The target is a bacterial 2-amino-4-hydroxy-6-hydroxymethyldihydropteridine pyrophosphokinase, an enzyme of folate synthesis. Its site spans two helices and the neighbouring strands and loops, where nonpolar side chains lie among charged ones, many of them glutamates.

Target sequence: MAIVYLSIGSNLGDREKNLSRSIELLEQAGIFVKKRSSVYETEPWGEKNQPLFLNMALEVETEFKPQELLRVLKNVETEVGREKSYVWGPRIIDIDILLYNHIIVNEDTLKIPHPFMHERDFVLRPLDEIAPDVMHPLLKMNIHELLSQFDRMPTRNHGIS

Starting design, a 63-residue minibinder: SEEEFRALLREFRRANREYRETGDPEILRRAKRLFRRLRRMYEELYPDEPFEDLFRRGGRRRQ

Modelled complex:
Amino acid sequence: MAIVYLSIGSNLGDREKNLSRSIELLEQAGIFVKKRSSVYETEPWGEKNQPLFLNMALEVETEFKPQELLRVLKNVETEVGREKSYVWGPRIIDIDILLYNHIIVNEDTLKIPHPFMHERDFVLRPLDEIAPDVMHPLLKMNIHELLSQFDRMPTRNHGIS
Amino acid sequence: SEEEFRALLREFRRANREYRETGDPEILRRAKRLFRRLRRMYEELYPDEPFEDLFRRGGRRRQ
């Protein structure tokens, strides 16, 4: 079993149901949720006329290898989109792999740690809630230190205040 | 056999539902064991199909 940290987010439709349905589908696929953060509401990146995002972090256990896990997560994203029949297509939820044990993956289709996780408060705050002491294997800092560094940057946008 | 595989899959789904309802770590351990058995049997029965495709929901029947 690998310990994996995921980020999930939704800004379309019934956002809370999209998050809870995603978790149910993950568990049905044998991705066992061990911890979940509170749900955080954040402003969308880029376009300000979009609905606010709901974001949360998960600690999960899985037997899937990184590329297998990516495929399962994409299937979950698609399944939530199909069930809701939204005109906007399958982009109702986004599920990202943040960390997979202590490994580094640098492939065209998959990068672990997530290349932008240390720059996103909507990732760092939920993750700090459930895993403050987990180490980022490239940056050699734990999650709490990354969040503290983010909060000290004068030009960053803070989605939650 | 395929019939044994389907029985195993039903057991796994039942264990998942029980774990969601109870949070019981013994049920979680059973679900993990069933998952490993399910993977082994799937790979024997369907060696050319990725195991993760088992969990893909589709409205179409596999032919």
């Amino acid at each position: 079993m690998a310990i994996v940290y995921l980020s999930i987010g939704s800004n379309l439709g019934d956002r809370e149901k999209n998050l809870s349905r995603s978790i149910e589908l993950l568990e049905q696929a044998g991705i066992f949720v061990k911890k979940r953060s509170s749900v955080y509401e954040t402003e969308p990146w880029g376009e300000k006329n979009q609905p606010l995002f709901l974001n949360m972090a998960l600690e999960v256990e899985t037997e899937f290898k990184p590329q297998e896990l990516l495929r399962v997560l994409k299937n979950v994203e698609t399944e939530v989109g199909r069930e809701k029949s939204y005109v906007w297509g399958p982009r109702i939820i986004d599920i990202d792999i943040l960390l997979y044990n202590h490994i580094i993956v640098n492939e065209d289709t998959l990068k672990i740690p997530h290349p932008f996780m240390h720059e996103r408060d909507f990732v760092l705050r939920p993750l700090d809630e459930i895993a403050p002491d987990v180490m980022h294997p490239l940056l050699k800092m734990n999650i709490h230190e990354l969040l503290s560094q983010f909060d000290r940057m004068p030009t960053r946008n803070h989605g939650i205040s | 056999s395929e019939e044994e595989f389907r029985a195993l899959l039903r057991e796994f789904r039942r264990a998942n539902r029980e774990y969601r309802e109870t949070g019981d770590p013994e049920i979680l351990r059973r679900a993990k064991r069933l998952f490993r058995r399910l993977r082994r049997m799937y790979e024997e029965l369907y060696p050319d199909e990725p195991f993760e495709d088992l969990f893909r929901r589709g409205g179409r029947r596999r032919q």

All structures and outcomes here are computed predictions, and none comes from an experiment.

At the start, binder helix 1 reaches target Glu27, helix 2 lies across target Phe32 and Glu63, and helix 3 and the following loop run from target Phe64 to Glu79. Each round changes binder residues in the incumbent, the best design so far, and is judged against it.

## Round 1

Changing Arg36 to Glu in helix 2 is expected to hurt. Arg36 forms a salt bridge with target Glu63, whereas the variant cannot be placed reliably on the target. Setting one carboxylate beside another probably turns attraction into repulsion.

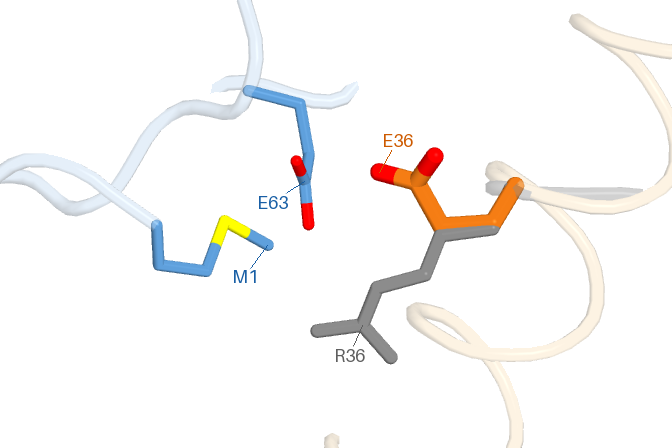
Arg36 to Glu, overlaid on the earlier pose near target Met1 and Glu63, with the old side chain gray, the new one orange and target residues blue. Dashes in these pictures mark polar contacts in a single prediction; the text goes by what most predictions agree on, which may be fewer bonds.

## Round 2

Tyr19 to Trp, in helix 1, gives a better predicted binder. The tyrosine only grazes target Val33, while the tryptophan hydrogen-bonds to target Glu27. The larger indole ring may bring a donor within reach of this acidic residue. The variant becomes the incumbent.

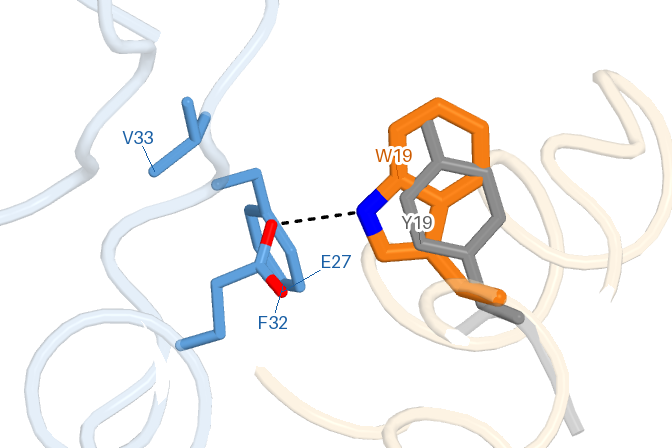
Tyr19 to Trp, with target Glu27, Phe32 and Val33.

## Round 3

Leu28 to Lys and Phe35 to Asn, both in helix 2, are together expected to hurt badly. In the incumbent, Leu28 rests against target Phe32 and Lys34, and Phe35 covers target Gly30, Glu63 and Phe64. The variant has no dependable binding position. Polar side chains probably cover this surface poorly, though the blame cannot be divided between the two.

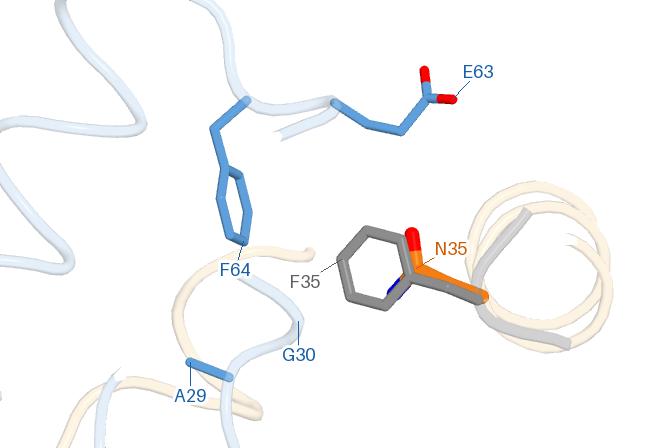
Phe35 to Asn, overlaid on the earlier pose, with target Ala29, Gly30, Glu63 and Phe64.

## Round 4

Asp53 to Glu, in helix 3, leaves predicted binding about level. Neither side chain keeps in contact with the target, and the charge is preserved. Binder Arg56 gains a hydrogen bond to target Asn75 without evident benefit, and the incumbent stays.

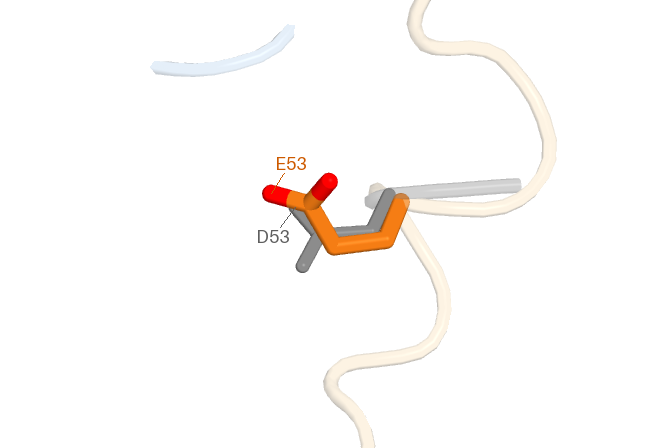
Asp53 to Glu, with no target residue near enough to draw.

## Round 5

With Glu52 to Lys in helix 3, the design is a much poorer predicted binder. Glu52 lies against target Phe64, Glu68, Arg71 and Val72, and forms a salt bridge with that arginine. Lysine might seem a better neighbour for target Glu68, yet no reliable complex emerges. Pairing with target Arg71 appears to matter more than relieving the nearby repulsion.

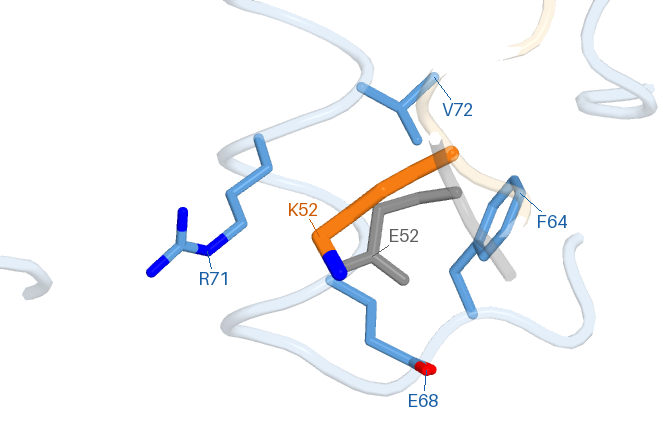
Glu52 to Lys, with target Phe64, Glu68, Arg71 and Val72.

## Round 6

Asn16 to Gln, in helix 1, is expected to hurt. Both amides hydrogen-bond to the backbone of target Glu27. The variant even adds contacts: binder Phe12 meets target Gly30, binder Phe55 meets target Gln28, and binder Arg20 forms a salt bridge with target Glu27. These contacts do not explain the decline, and Asn16 is kept.

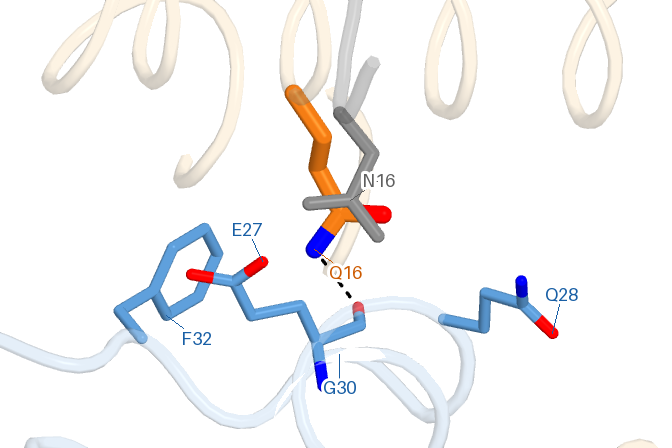
Asn16 to Gln, with target Glu27, Gln28, Gly30 and Phe32.

## Round 7

Phe35 to Ile, in helix 2, is expected to help. Isoleucine still touches target Gly30 and Glu63 but trades target Phe64 for Phe32. Binder Phe12 reaches target Gly30, and binder Arg39 settles against target Glu63 and hydrogen-bonds to its backbone. Meanwhile binder Arg36 loses its salt bridge to target Glu63, and binder Arg56 slips off target Asn75. A smaller nonpolar side chain may let the helix seat more closely. This is the new incumbent.

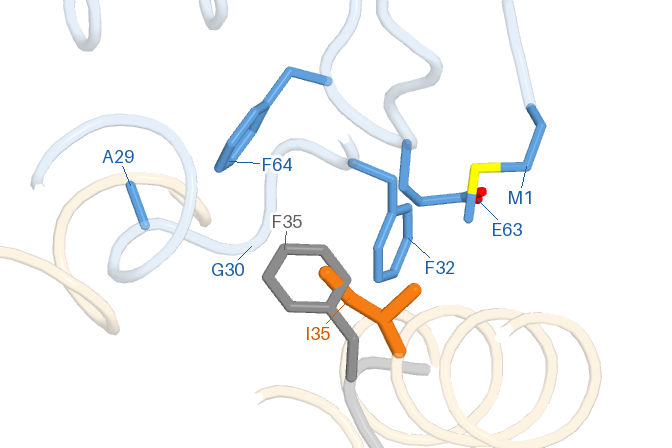
Phe35 to Ile, with target Gly30, Phe32, Glu63 and Phe64.

## Round 8

Changing Arg20 to Tyr in helix 1 makes a far poorer predicted binder. Like the arginine, the tyrosine leans on target Glu27, and it adds hydrogen bonds to the backbone of target Ile31 and Val33. Losing a positive charge beside a glutamate may contribute, but the contacts leave so large a drop unexplained.

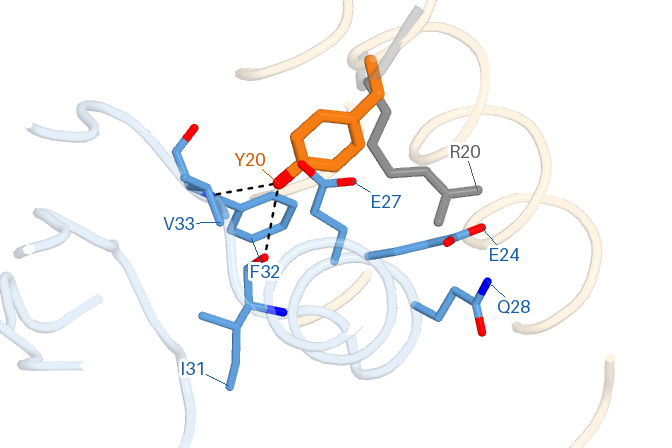
Arg20 to Tyr, with target Glu27, Ile31 and Val33.

## Round 9

Phe51 to Val, in helix 3, is expected to hurt greatly. The phenyl ring sits against target Phe64, while the short valine touches target Glu68 instead. Binder Glu52 comes away from both of those residues, and binder Arg39 no longer rests on target Glu63. New salt bridges from binder Arg20 to target Glu27 and binder Arg36 to target Glu63 do not compensate. The large nonpolar ring probably anchors this helix.

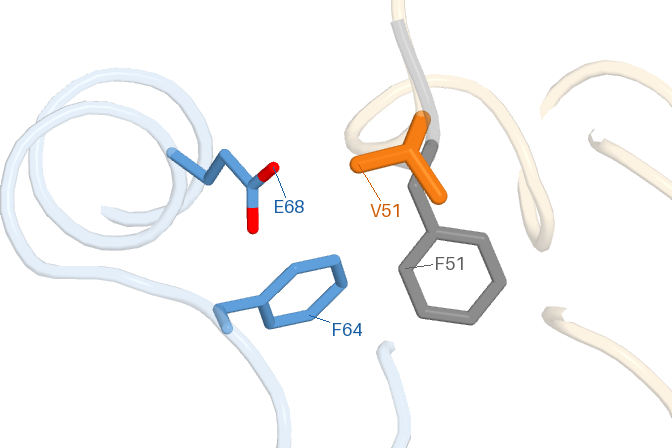
Phe51 to Val, with target Phe64 and Glu68.

## Round 10

Arg56 to Leu and Gly58 to Lys, in the loop after helix 3, yield a much better predicted binder. Arg56 only brushes target Asn75, whereas leucine nestles against both target Val72 and Asn75. Position 58 makes no lasting contact with either side chain, and binder Arg39 gains a salt bridge to target Glu63. Added nonpolar burial at position 56 is a plausible cause, but neither change is tested alone. Both enter the incumbent.

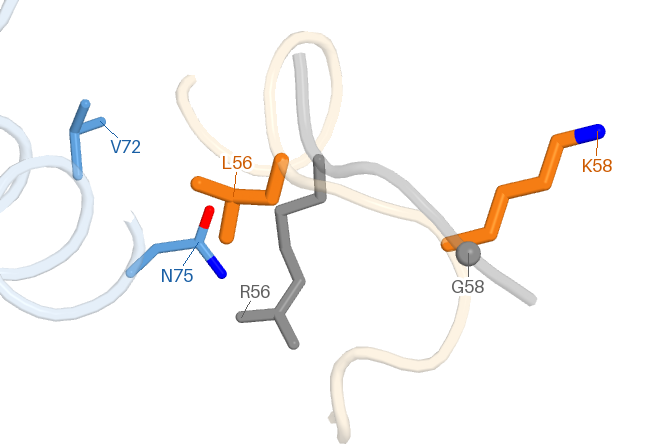
Arg56 to Leu and Gly58 to Lys, with target Val72 and Asn75.

## Round 11

Glu18 to Arg in helix 1, combined with Arg33 to Glu in helix 2, makes little difference to predicted binding. Neither position engages the target steadily before or after, and the opposite swaps preserve net charge. Binder Arg57 picks up a contact with target Leu25, but the pair is not carried forward.

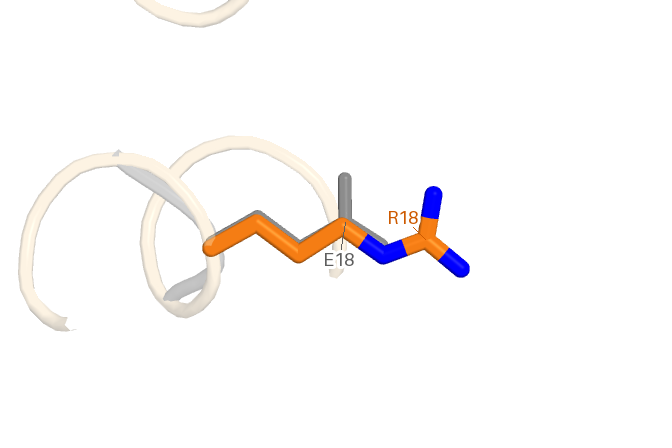
Glu18 to Arg, with no target residue within drawing distance.

## Round 12

Asp53 to Glu and Leu54 to Thr, in helix 3, are expected to hurt severely. Neither original residue holds a steady contact with the target, yet the variant finds no trustworthy placement. Glu53 was tolerated in an earlier incumbent in round 4, so suspicion falls on Thr54.

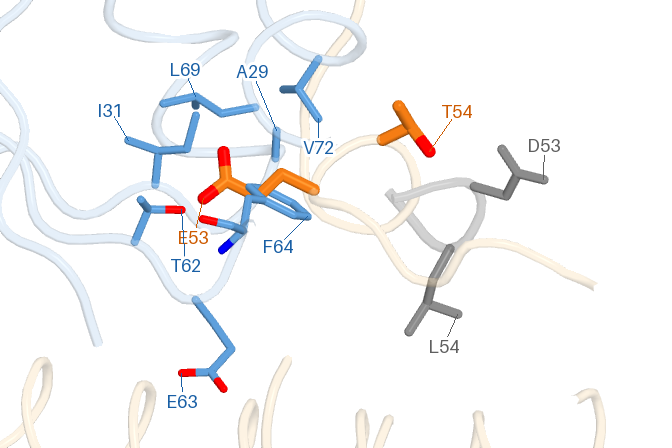
Asp53 to Glu and Leu54 to Thr, overlaid on the earlier pose, with target residues including Glu63, Phe64, Leu69 and Val72.

## Round 13

Leu54 to Thr alone gives a far poorer predicted binder. Again the complex cannot be modelled with confidence, so this change is enough to account for round 12. Since no steady target contact is at stake, the cause may lie within the binder. Leucine could support its fold, while threonine is smaller, more polar and less suited to a helix.

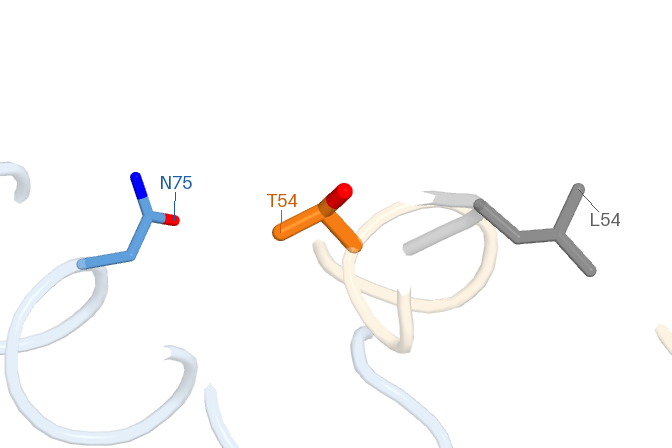
Leu54 to Thr, overlaid on the earlier pose, with target Asn75.

## Round 14

Gly59 to Asn, in the final loop, is expected to be roughly neutral. Neither residue stays in touch with the target. Binder Arg57 loses its salt bridge to target Glu79, which suggests that this outlying pair contributes little. The incumbent keeps Gly59.

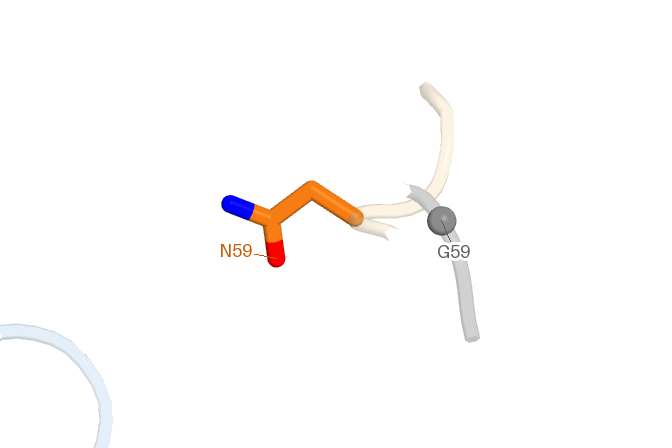
Gly59 to Asn, with no target residue close enough to show.

## Round 15

Changing Ile35 to Phe in helix 2 is expected to hurt a great deal. The ring reaches target Ala29, Gly30, Glu63 and Phe64 but gives up the isoleucine's contact with target Phe32. Binder Arg39 loses its hold on target Glu63, including the salt bridge and backbone hydrogen bond, while binder Arg36 pairs with that glutamate instead. Read with round 7, this suggests that the bulky ring keeps Arg39 from its favoured position.

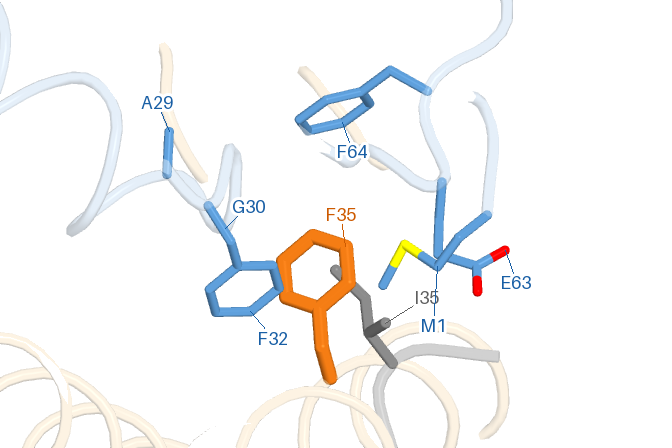
Ile35 to Phe, with target Ala29, Gly30, Phe32, Glu63 and Phe64.

## Round 16

On its own, Glu18 to Arg is neither a better nor a poorer predicted binder. This helix 1 position makes no consistent target contact with either charge, which probably explains its tolerance here and in round 11. The incumbent stands.

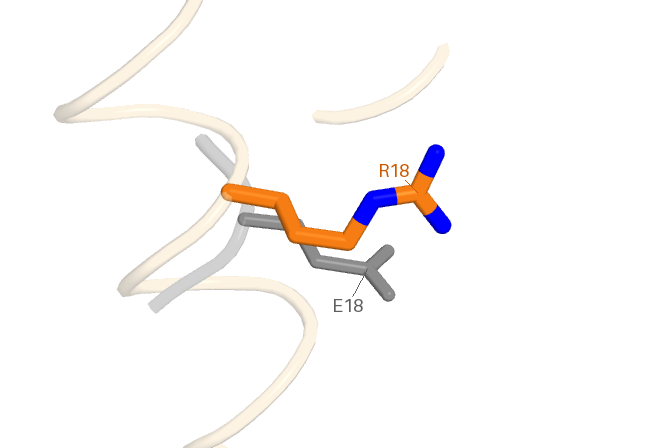
Glu18 to Arg, with no target residue nearby to draw.

## Round 17

Asn16 to Pro in helix 1 and Ala31 to Phe in helix 2 produce a much poorer predicted binder. Proline touches target Glu27, Gly30, Ile31 and Phe32 but cannot donate the hydrogen bond that asparagine makes. Phe31 extends the alanine's contact with target Phe32 to target Met1 and Gly30. The binder shifts, and its Phe12 and Lys32 leave target Phe32. A distorted helix, crowding by the new ring, or both could be responsible.

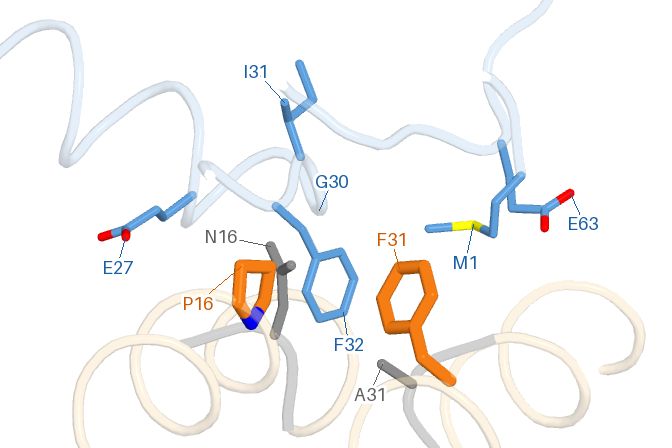
Asn16 to Pro and Ala31 to Phe, with the old binder overlaid on the new pose and target Met1, Glu27, Gly30, Ile31 and Phe32 shown.

## Round 18

Arg36 to Glu in helix 2 and Phe51 to His in helix 3 are expected to hurt heavily. In the incumbent, Arg36 only skims target Met1 and Glu63, while Phe51 lies against target Phe64. The variant has no reliable docking position. An acid near target Glu63 and a smaller, polar ring beside target Phe64 could each be harmful, in line with rounds 1 and 9.

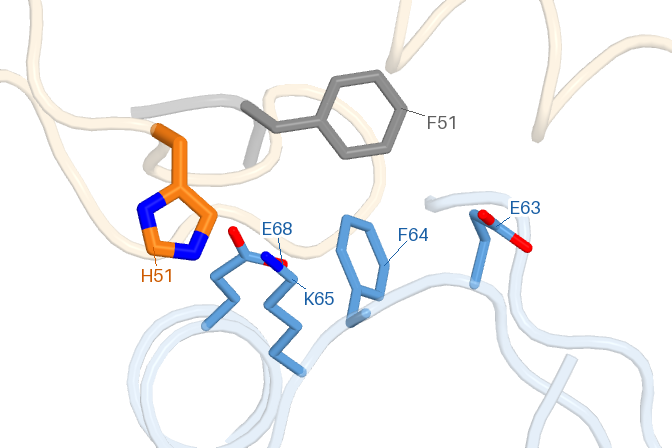
Phe51 to His, overlaid on the earlier pose, with target Glu63, Phe64, Lys65 and Glu68.

## Round 19

Lys32 to Tyr in helix 2, with Phe55 to Ile in helix 3, gives a far poorer predicted binder. Lys32 runs along target Met1 and Phe32 and forms a salt bridge with target Glu61, while Phe55 covers target Ala29 and Phe64. No convincing complex is found for the variant. Losing the charge or the ring could explain this, and the two effects are not separated.

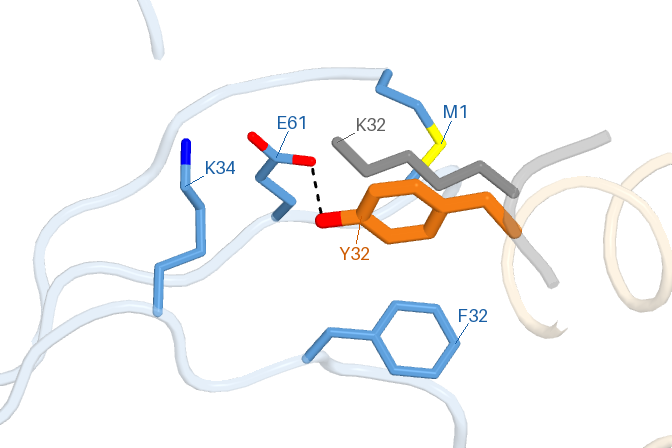
Lys32 to Tyr, with target Met1, Phe32, Lys34 and Glu61.

## The final design

The best design is the incumbent from round 10, carrying Tyr19 to Trp, Phe35 to Ile, Arg56 to Leu and Gly58 to Lys. It is a far better predicted binder than the start, with a confidently modelled interface.

Final sequence: SEEEFRALLREFRRANREWRETGDPEILRRAKRLIRRLRRMYEELYPDEPFEDLFLRKGRRRQ

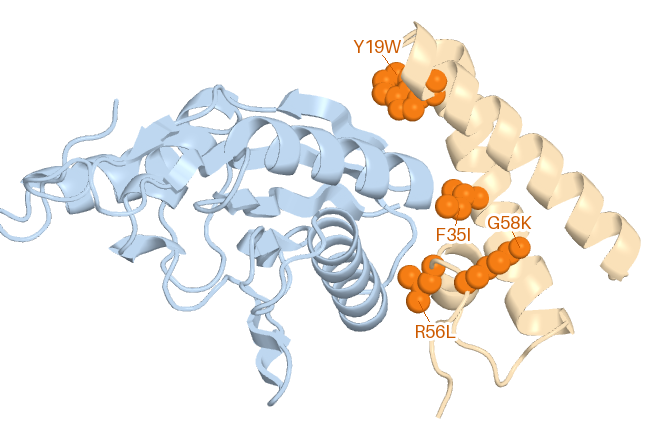
The whole final complex, with the target pale blue, the binder pale orange and side chains that differ from the start as orange spheres.

## What this target wants

The predictions favour nonpolar cover for the target's two phenylalanines at this site. Binder Phe12, Leu28, Ala31 and Ile35 surround target Phe32, with isoleucine preferred over phenylalanine at position 35. Binder Phe51 and Phe55 meet target Phe64, and the case for a large ring is clearest at 51. Binder Leu56 extends the cover to target Val72, although its benefit is seen only alongside Lys58.

Around these patches, the favoured design matches charges: binder Glu52 with target Arg71, binder Arg39 with target Glu63 and Glu68, and binder Lys32 with target Glu61. Near target Glu27, the binder does best with Asn16, Trp19 and Arg20, though the tryptophan's hydrogen bond is not a steady feature of the final interface.

The predictions argue against glutamate at binder position 36, lysine at 52, valine at 51 and tyrosine at 20, and extra contacts alone are no sign of improvement. Of the binder positions without steady target contact, 18, 53 and 59 tolerate the changes tried, but 54 favours leucine over threonine, probably to support the binder's own fold.